Designing a nanobody against a DUF973 family protein from Stygiolobus

The target is a DUF973 family protein from Stygiolobus, shown here in whole or in part: MSNSNTQYNYTPYNNNPTSTQPSSQANLVKYVKVGEVYLNGMVRLHLYSLGQVYLLSAQIDGTSYTSQVINPRYLMKGYNEVTIYFSSMLNSLRVGERVIVMLITADNDTVGIPAVVLA

The starting binder is a nanobody, numbered sequentially along its chain like the target: QVQLVESGGGSVQAGGSLRLSCVASGDTDNIYSFGWFRQAPGKEREGVAALYVRSGRTYYADSVKGRFTVSLDNAKNTVYLQMNSLKPEDTALYYCAANDYWVGRWSSPDSYAYWGQGTQVTVSA

Co-folded model of the target and the binder:
């Protein structure tokens, strides 16, 4: 895992209180640290949400692994520890592999969350 | 660290085509995604296209869909943006971006850790 906490420093784009276009729910989701993937099918993500977000599904990018079993689905503003259960062993992955967990939000947009396979 | 160098920009008449190239060098084996962004004078930088390396999944801004194609040559560590049917509103400085760990929404600049210096595209009416 990279030791860099250097995410691109992005000031909130919208300081205008009269904005007529709400941001995508995907833009509200940030991560606190790299997620953990377990080969038994459990994935744990450490997210910070800037607002309320509803998650529809998750996919491990580049694989056929998808899940609609997400707890919690409804992210509150602030820290959210999200657990995703895939119905099968994730046998095409290996320990140490870096993956992207794609989250699909209720407005049908996507956000990618980095994760590493731990065990 | 990753370095990105864009090329292929230039001047073209409306309706024309250009292909931008972005050569990645350095620690490139861990790159998750590439993005193309553009910025016209006085405007915010906007996402144009992106490609996720492992899946090959691509994304496009609505304004370029059907006209622009992003692709990757892994052997050369080079990402391309084929721009067809160019319009004057496509005039901008085009940047290549890459990310080796930090992912977010494909079109958000804060999803990308590495940036090129940009290559100018100018489309005349």
């Amino acid at each position: 895992m990279s030791n860099s906490n250097t995410q691109y420093n992005y000031t909130p784009y919208n300081n205008n209180p009269t904005s007529t276009q709400p941001s995508s729910q995907a833009n509200l989701v940030k991560y606190v640290k790299v997620g953990e993937v377990y080969l038994n099918g459990m994935v744990r993500l450490h997210l910070y949400s800037l607002g309320q977000v509803y998650l529809l599904s998750a996919q491990i990018d580049g694989t056929s692994y998808t899940s609609q079993v997400i707890n919690p689905r409804y992210l509150m503003k602030g820290y959210n520890e999200v657990t995703i259960y895939f119905s099968s062993m994730l046998n095409s992955l290996r320990v140490g592999e870096r993956v992207i967990v794609m989250l699909i939000t209720a407005d049908n947009d996507t956000v990618g969350i980095p994760a590493v396979v731990l065990a | 660290q990753v370095q990105l160098v864009e090329s292929g920009g230039g001047s073209v008449q409306a309706g024309g085509s250009l292909r931008l190239s972005c050569v990645a060098s350095g620690d490139t084996d861990n790159i998750y995604s590439f993005g193309w962004f553009r910025q016209a004078p006085g405007k915010e930088r906007e996402g144009v296209a992106a490609l996720y390396v492992r899946s090959g999944r691509t994304y496009y801004a609505d304004s370029v869909k059907g006209r622009f194609t992003v692709s990757l040559d892994n052997a050369k560590n080079t990402v391309y943006l084929q721009m067809n049917s160019l319009k004057p509103e496509d005039t901008a400085l085009y940047y290549c971006a890459a990310n080796d760990y930090w992912v977010g929404r494909w079109s958000s600049p804060d999803s990308y850790a590495y940036w090129g210096q940009g290559t100018q595209v100018t489309v005349s009416a």

All structures and outcomes below were predicted by computation, and none was measured.

The first round changed the starting design, the initial reference, by two swaps, Tyr52His in CDR2 and Val103Pro in CDR3. Tyr52 had rested against target Ile100 and Met102, and Val103 against target Ile100 and Gly112. Predicted affinity decreased sharply. The variant could not be placed reliably on the target. Histidine may have covered these nonpolar strand residues poorly, or proline may have distorted the loop.

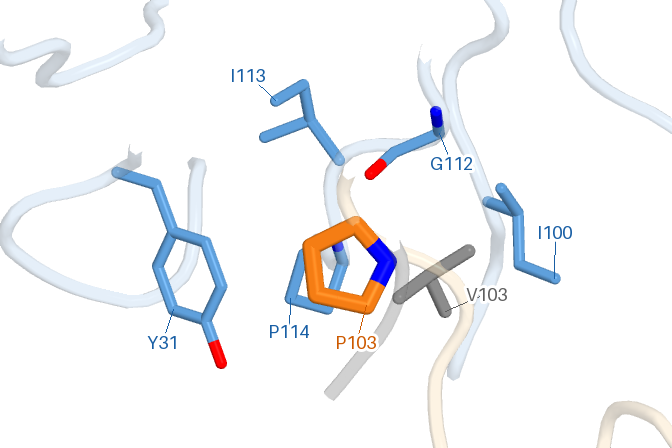
Val103Pro overlaid on the reference pose near target Ile100 and Gly112, with the old side chain gray, the new one orange and target residues blue. Here and below, any dashes link polar atoms that lie close in one sampled model; the text counts only contacts that most of the models share.

The next round combined Ser55Glu in CDR2 with Tyr101Val and Pro109Val in CDR3. Ser55 had hydrogen-bonded to target Asp61, Tyr101 had only grazed target Tyr31, Arg98 and Pro114, and Pro109 had no lasting contact. The predicted effect was negative. No dependable binding arrangement emerged. Placing glutamate beside the target's aspartate could have caused repulsion, though the other swaps may have contributed.

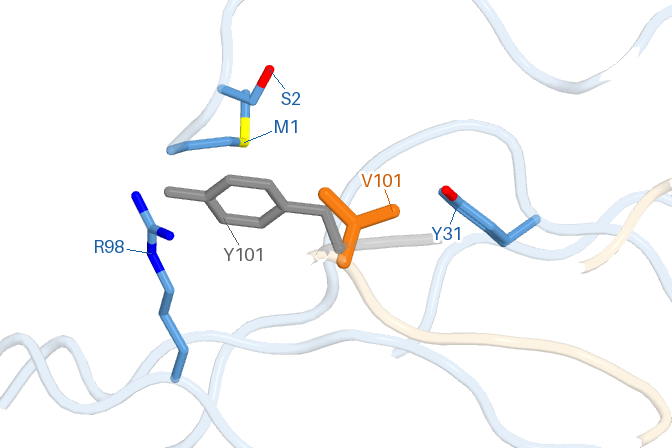
Tyr101Val overlaid on the reference pose near target Tyr31 and Arg98.

Round three paired Tyr101Trp with Trp102Asp. Tyr101 had made only those glancing contacts, while Trp102 had leaned on target Tyr31. Predicted affinity increased, and this design became the reference. Trp101 lay against target Val34, Arg98, Pro114, Ala115 and Val116 and hydrogen-bonded to the backbone of target Val99. Asp102 stayed against target Tyr31 and added a hydrogen bond to it. As the binder shifted, its Tyr32 left target Arg98, and its Arg54 traded a salt bridge with target Glu97 for a hydrogen bond to the Arg98 backbone. The larger indole ring probably covered a mostly nonpolar patch better than tyrosine had, but the credit belonged to the pair.

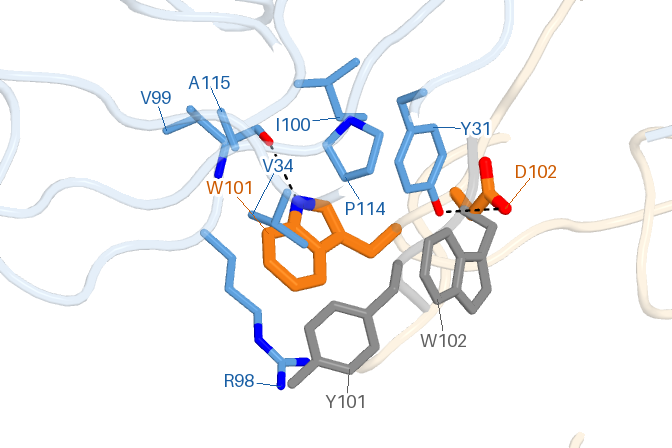
Tyr101Trp and Trp102Asp with target Tyr31, Val34, Arg98 and Pro114.

Round four made Asn30Asp and Ser33Ala in CDR1, where neither residue touched the target consistently in the reference. The pair was computed to be favorable and was carried forward. The new residues also stayed out of steady contact, while the pose moved and binder Arg54 lost its hydrogen bond to the target's Arg98 backbone. The contacts did not explain the gain.

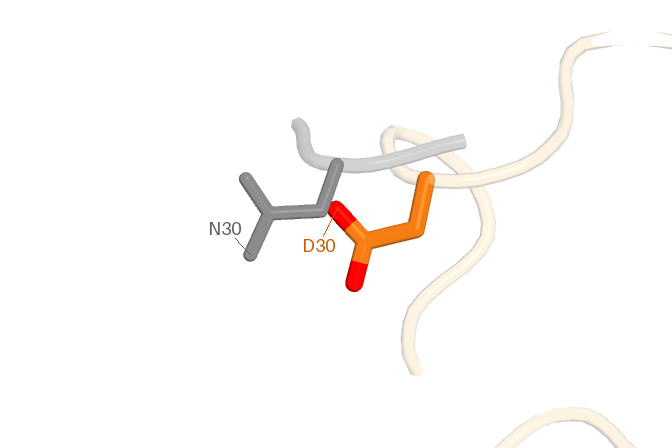
Asn30Asp, with no target residue near enough to be drawn.

Ser55Thr, Arg57Asp and Asp102Pro came together in round five. Ser55 and Arg57 in CDR2 had hydrogen-bonded to target Asp61 and Gln59, respectively, and Asp102 had done so to target Tyr31. The predicted effect was strongly negative. The binder's position became uncertain. Aspartate at 57 brought negative charge toward target Asp61, and proline at 102 removed a hydrogen-bonding side chain, so either could have been responsible.

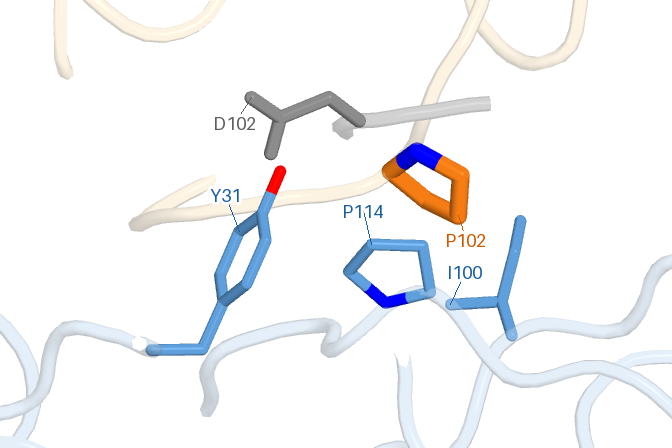
Asp102Pro overlaid on the reference pose near target Tyr31 and Pro114.

Round six tried Arg54Ile and Trp101Ile. In the current reference, Arg54 in CDR2 touched target Gly62 and again formed a salt bridge with target Glu97, while Trp101 covered the patch around target Pro114. Predicted affinity decreased greatly. No trustworthy complex was obtained. Isoleucine could supply neither the charge of arginine nor the broad face of tryptophan, and both losses may have mattered.

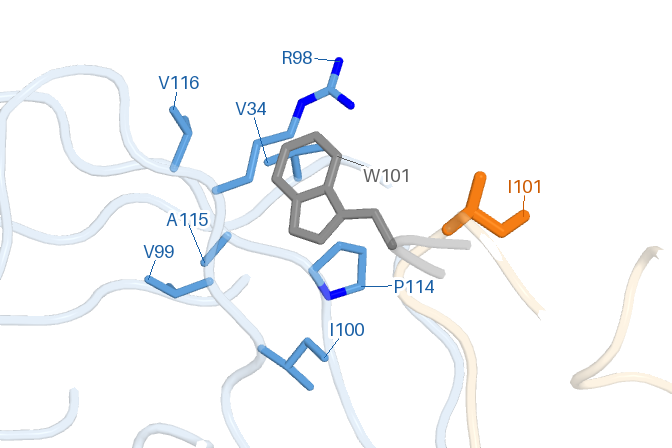
Trp101Ile overlaid on the reference pose near target Val34, Arg98 and Pro114.

Round seven combined Tyr52Trp and Arg57Gln. Tyr52 had been lying against target Met102, and Arg57 had hydrogen-bonded to target Gln59. This combination was computed to be unfavorable. In a shifted pose, Trp52 reached target Asp61, Ile100 and Met102, but Gln57 held no steady contact. The wider reach of tryptophan may not have made up for the lost hydrogen bond, or its bulk may itself have displaced the loop.

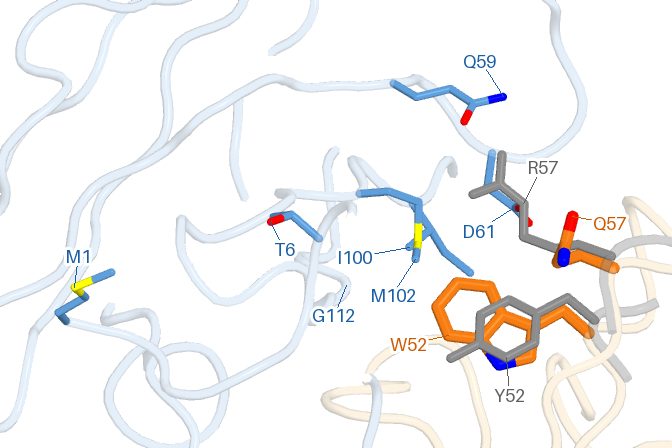
Tyr52Trp and Arg57Gln with target Gln59, Asp61, Ile100 and Met102.

In round eight, Arg57Ser accompanied Asp102Pro, replacing the hydrogen-bond partners of target Gln59 and Tyr31. The predicted effect was negative and large. The modelled placement was unreliable. Since serine is neutral, charge repulsion could not account for this loss. A side chain too short to reach target Gln59, the proline shared with round five, or both were more plausible causes.

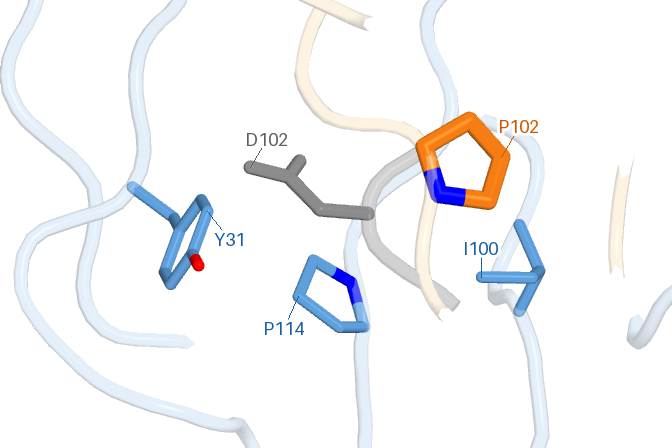
Asp102Pro near target Tyr31, Ile100 and Pro114.

Round nine introduced Tyr32Phe in CDR1 with Tyr52Arg and Tyr59Gly in CDR2. Tyr32 had contacted target Ile100, Tyr52 had contacted target Met102, and Tyr59 had brushed target Met102 and Thr110. Predicted affinity decreased steeply. Phe32 met target Arg98, Val99 and Ile100, but Arg52 only skimmed the surface and Gly59 made no lasting contact. With the pose altered, binder Asp30 gained a salt bridge to target Arg98, and binder Arg57 left target Gln59 for Met102. Removing the aromatic rings beside target Met102 probably cost more than these new contacts returned.

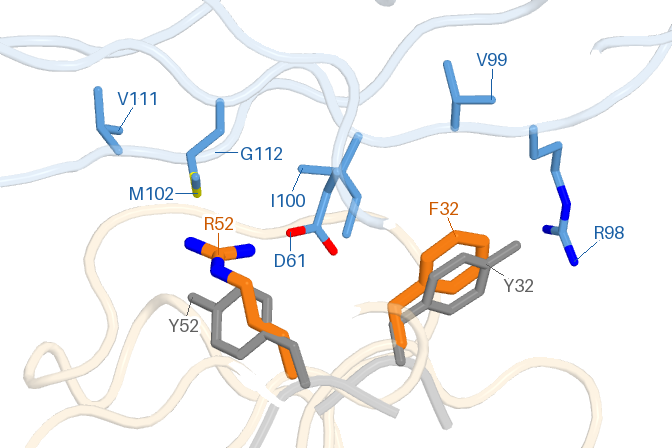
Tyr52Arg and Tyr32Phe with target Arg98, Ile100 and Met102.

Round ten joined Tyr59Trp to Trp101Ile. Tyr59 had lightly touched target Met102 and Thr110, and Trp101 had spanned the target's Pro114 patch. The pair was computed to be highly unfavorable. The binder found no well-defined position. As in round six, isoleucine at 101 was a reasonable suspect, although it again came with another swap.

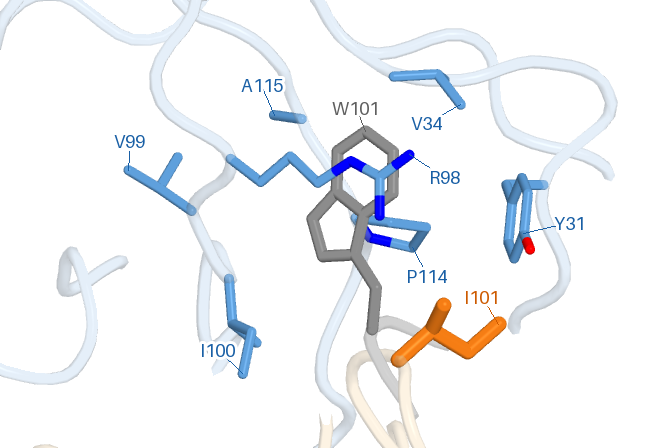
Trp101Ile overlaid on the reference pose near target Val34, Pro114 and Ala115.

Round eleven made Asn99Gly, Gly104Thr and Ser111Asp, all in CDR3. Gly104 had formed a backbone-to-backbone hydrogen bond with target Gly112, whereas Asn99 and Ser111 had no steady partners. Predicted affinity increased greatly, and the variant became the reference. Thr104 kept the backbone bond and settled against target Tyr31 and Gly112, while Gly99 and Asp111 remained without steady contacts.

The binder also shifted. Its Tyr32 gained a hydrogen bond to the target's Arg98 backbone, its Asp100 formed a salt bridge with the same arginine, and its Tyr52 regained target Ile100. Meanwhile, Trp101 and Asp102 lost their hydrogen bonds to target Val99 and Tyr31, and Val103 left target Ile100. Threonine, which suits an extended backbone, may have steadied the pairing with the target strand, and glycine at 99 may have let the loop adjust. Their separate contributions were not tested.

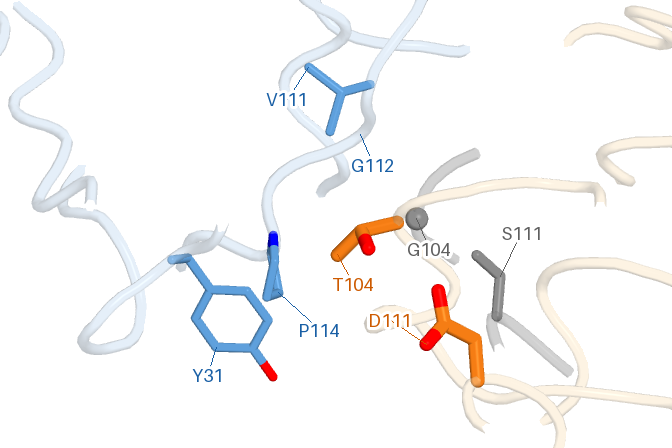
Gly104Thr and Ser111Asp with target Tyr31, Val111, Gly112 and Pro114.

Round twelve tested Tyr52Val and Trp101Glu. Tyr52 had covered target Ile100 and Met102, and Trp101 the target patch including Val34, Pro114 and Val116. The predicted effect was severely negative. No credible pose resulted. Valine was probably too small to replace the tyrosine ring, and glutamate would have put a charge on a largely nonpolar surface.

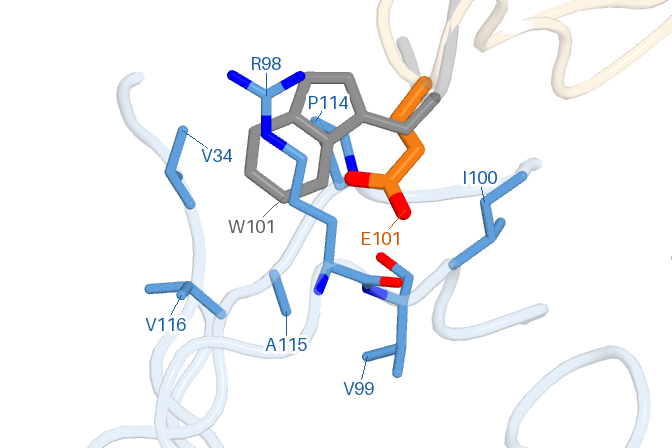
Trp101Glu overlaid on the reference pose near target Val34, Arg98, Pro114 and Val116.

Round thirteen combined Tyr52Phe, Ser55His and Arg105His. Tyr52 had sat on target Ile100 and Met102, and Ser55 had bonded to target Asp61. Arg105 in CDR3 had formed a salt bridge with target Asp109, hydrogen-bonded to target Asn27 and the Thr110 backbone, and lain against target Ala26 and Val111. Predicted affinity decreased markedly. The complex was too uncertain for its contacts to be read. Histidine, shorter and mostly uncharged, probably could not sustain the arginine's network, though the CDR2 swaps could also have hurt.

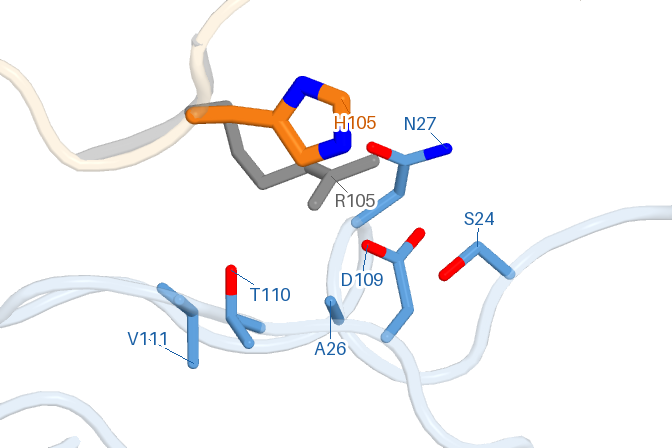
Arg105His overlaid on the reference pose near target Asn27, Asp109 and Thr110.

Round fourteen paired Tyr52Leu with Trp101Tyr, changing the residues over the target's Ile100 and Pro114 patches. These swaps were computed to be very unfavorable. The binder's placement was again in doubt. Tyrosine at 101 had made only light contact in the starting design, so the smaller ring may have left the patch underfilled, while leucine removed the aromatic face at 52.

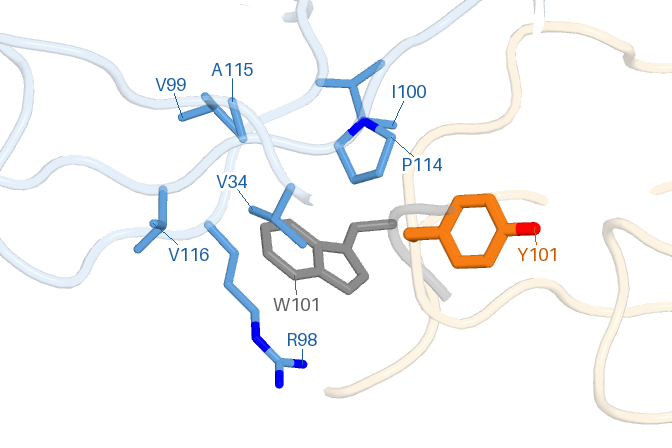
Trp101Tyr overlaid on the reference pose near target Val34, Pro114 and Val116.

Tyr32Ile and Ser55Leu made up round fifteen. Tyr32 had rested on target Arg98 and Ile100 and hydrogen-bonded to the Arg98 backbone, and Ser55 had bonded to target Asp61. The predicted effect was strongly negative. No reliable arrangement was found. Both swaps removed a hydroxyl group, and the likely cost was the loss of those hydrogen bonds.

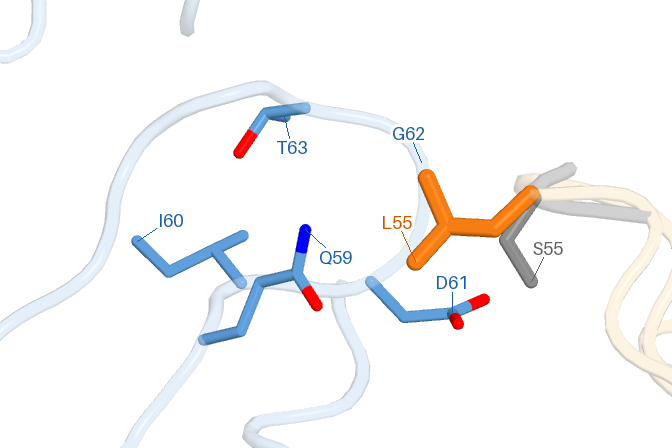
Ser55Leu overlaid on the reference pose near target Gln59, Asp61 and Gly62.

Round sixteen made Tyr59His and Arg105Thr. Tyr59 had touched and hydrogen-bonded to target Thr110, and Arg105 had linked target Asn27, Asp109 and their neighbors. Predicted affinity decreased by a wide margin. His59 preserved both interactions with target Thr110, but Thr105 merely grazed target Ala26, Asn27 and Lys30. The pose moved, and binder Tyr32 lost its bond to the target's Arg98 backbone. Losing the long, charged arginine was the likelier cause.

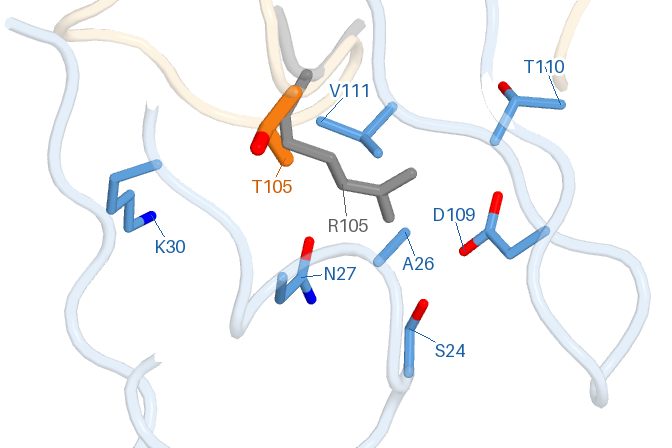
Arg105Thr with target Ala26, Asn27, Lys30 and Asp109.

The best design was the one from round eleven, carrying Asn30Asp, Ser33Ala, Asn99Gly, Tyr101Trp, Trp102Asp, Gly104Thr and Ser111Asp. Its predicted affinity was far above that of the start, and its interface was modelled with confidence.

Its sequence was: QVQLVESGGGSVQAGGSLRLSCVASGDTDDIYAFGWFRQAPGKEREGVAALYVRSGRTYYADSVKGRFTVSLDNAKNTVYLQMNSLKPEDTALYYCAAGDWDVTRWSSPDDYAYWGQGTQVTVSA

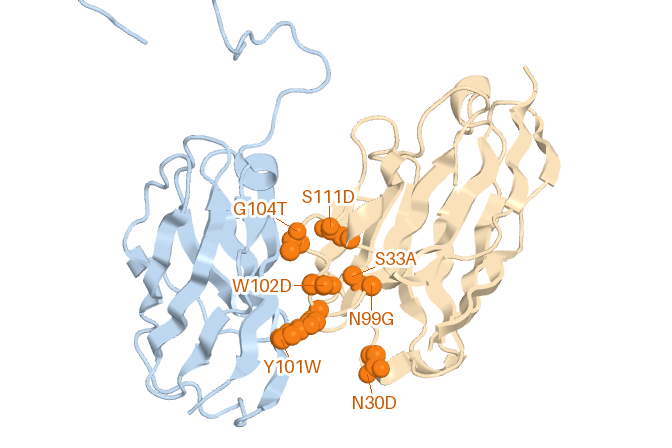
The whole final complex, with the target pale blue, the binder pale orange and side chains that differ from the start as orange spheres.

Because swaps always came in groups, the preferences at single positions remained inferences. The predictions favored aromatic cover for the target's nonpolar strand surfaces, with binder Trp101 over target Val34, Pro114 and Val116, binder Tyr52 over target Ile100 and Met102, and binder Tyr32 against target Arg98 and Ile100. In CDR3 they also favored Thr104 pairing with the backbone of target Gly112, Asp102 beside target Tyr31, Asp100 opposite target Arg98, and a long, positive Arg105 reaching target Asp109 and Asn27. In CDR2 they favored Arg54 opposite target Glu97, a small hydroxyl side chain, Ser55, at target Asp61, Arg57 reaching target Gln59, and a hydrogen-bonding ring at 59 beside target Thr110. They weighed against combinations that replaced binder Tyr52, shrank Trp101, shortened the interface arginines, put acidic or larger side chains near target Asp61, or placed proline at binder positions 102 or 103.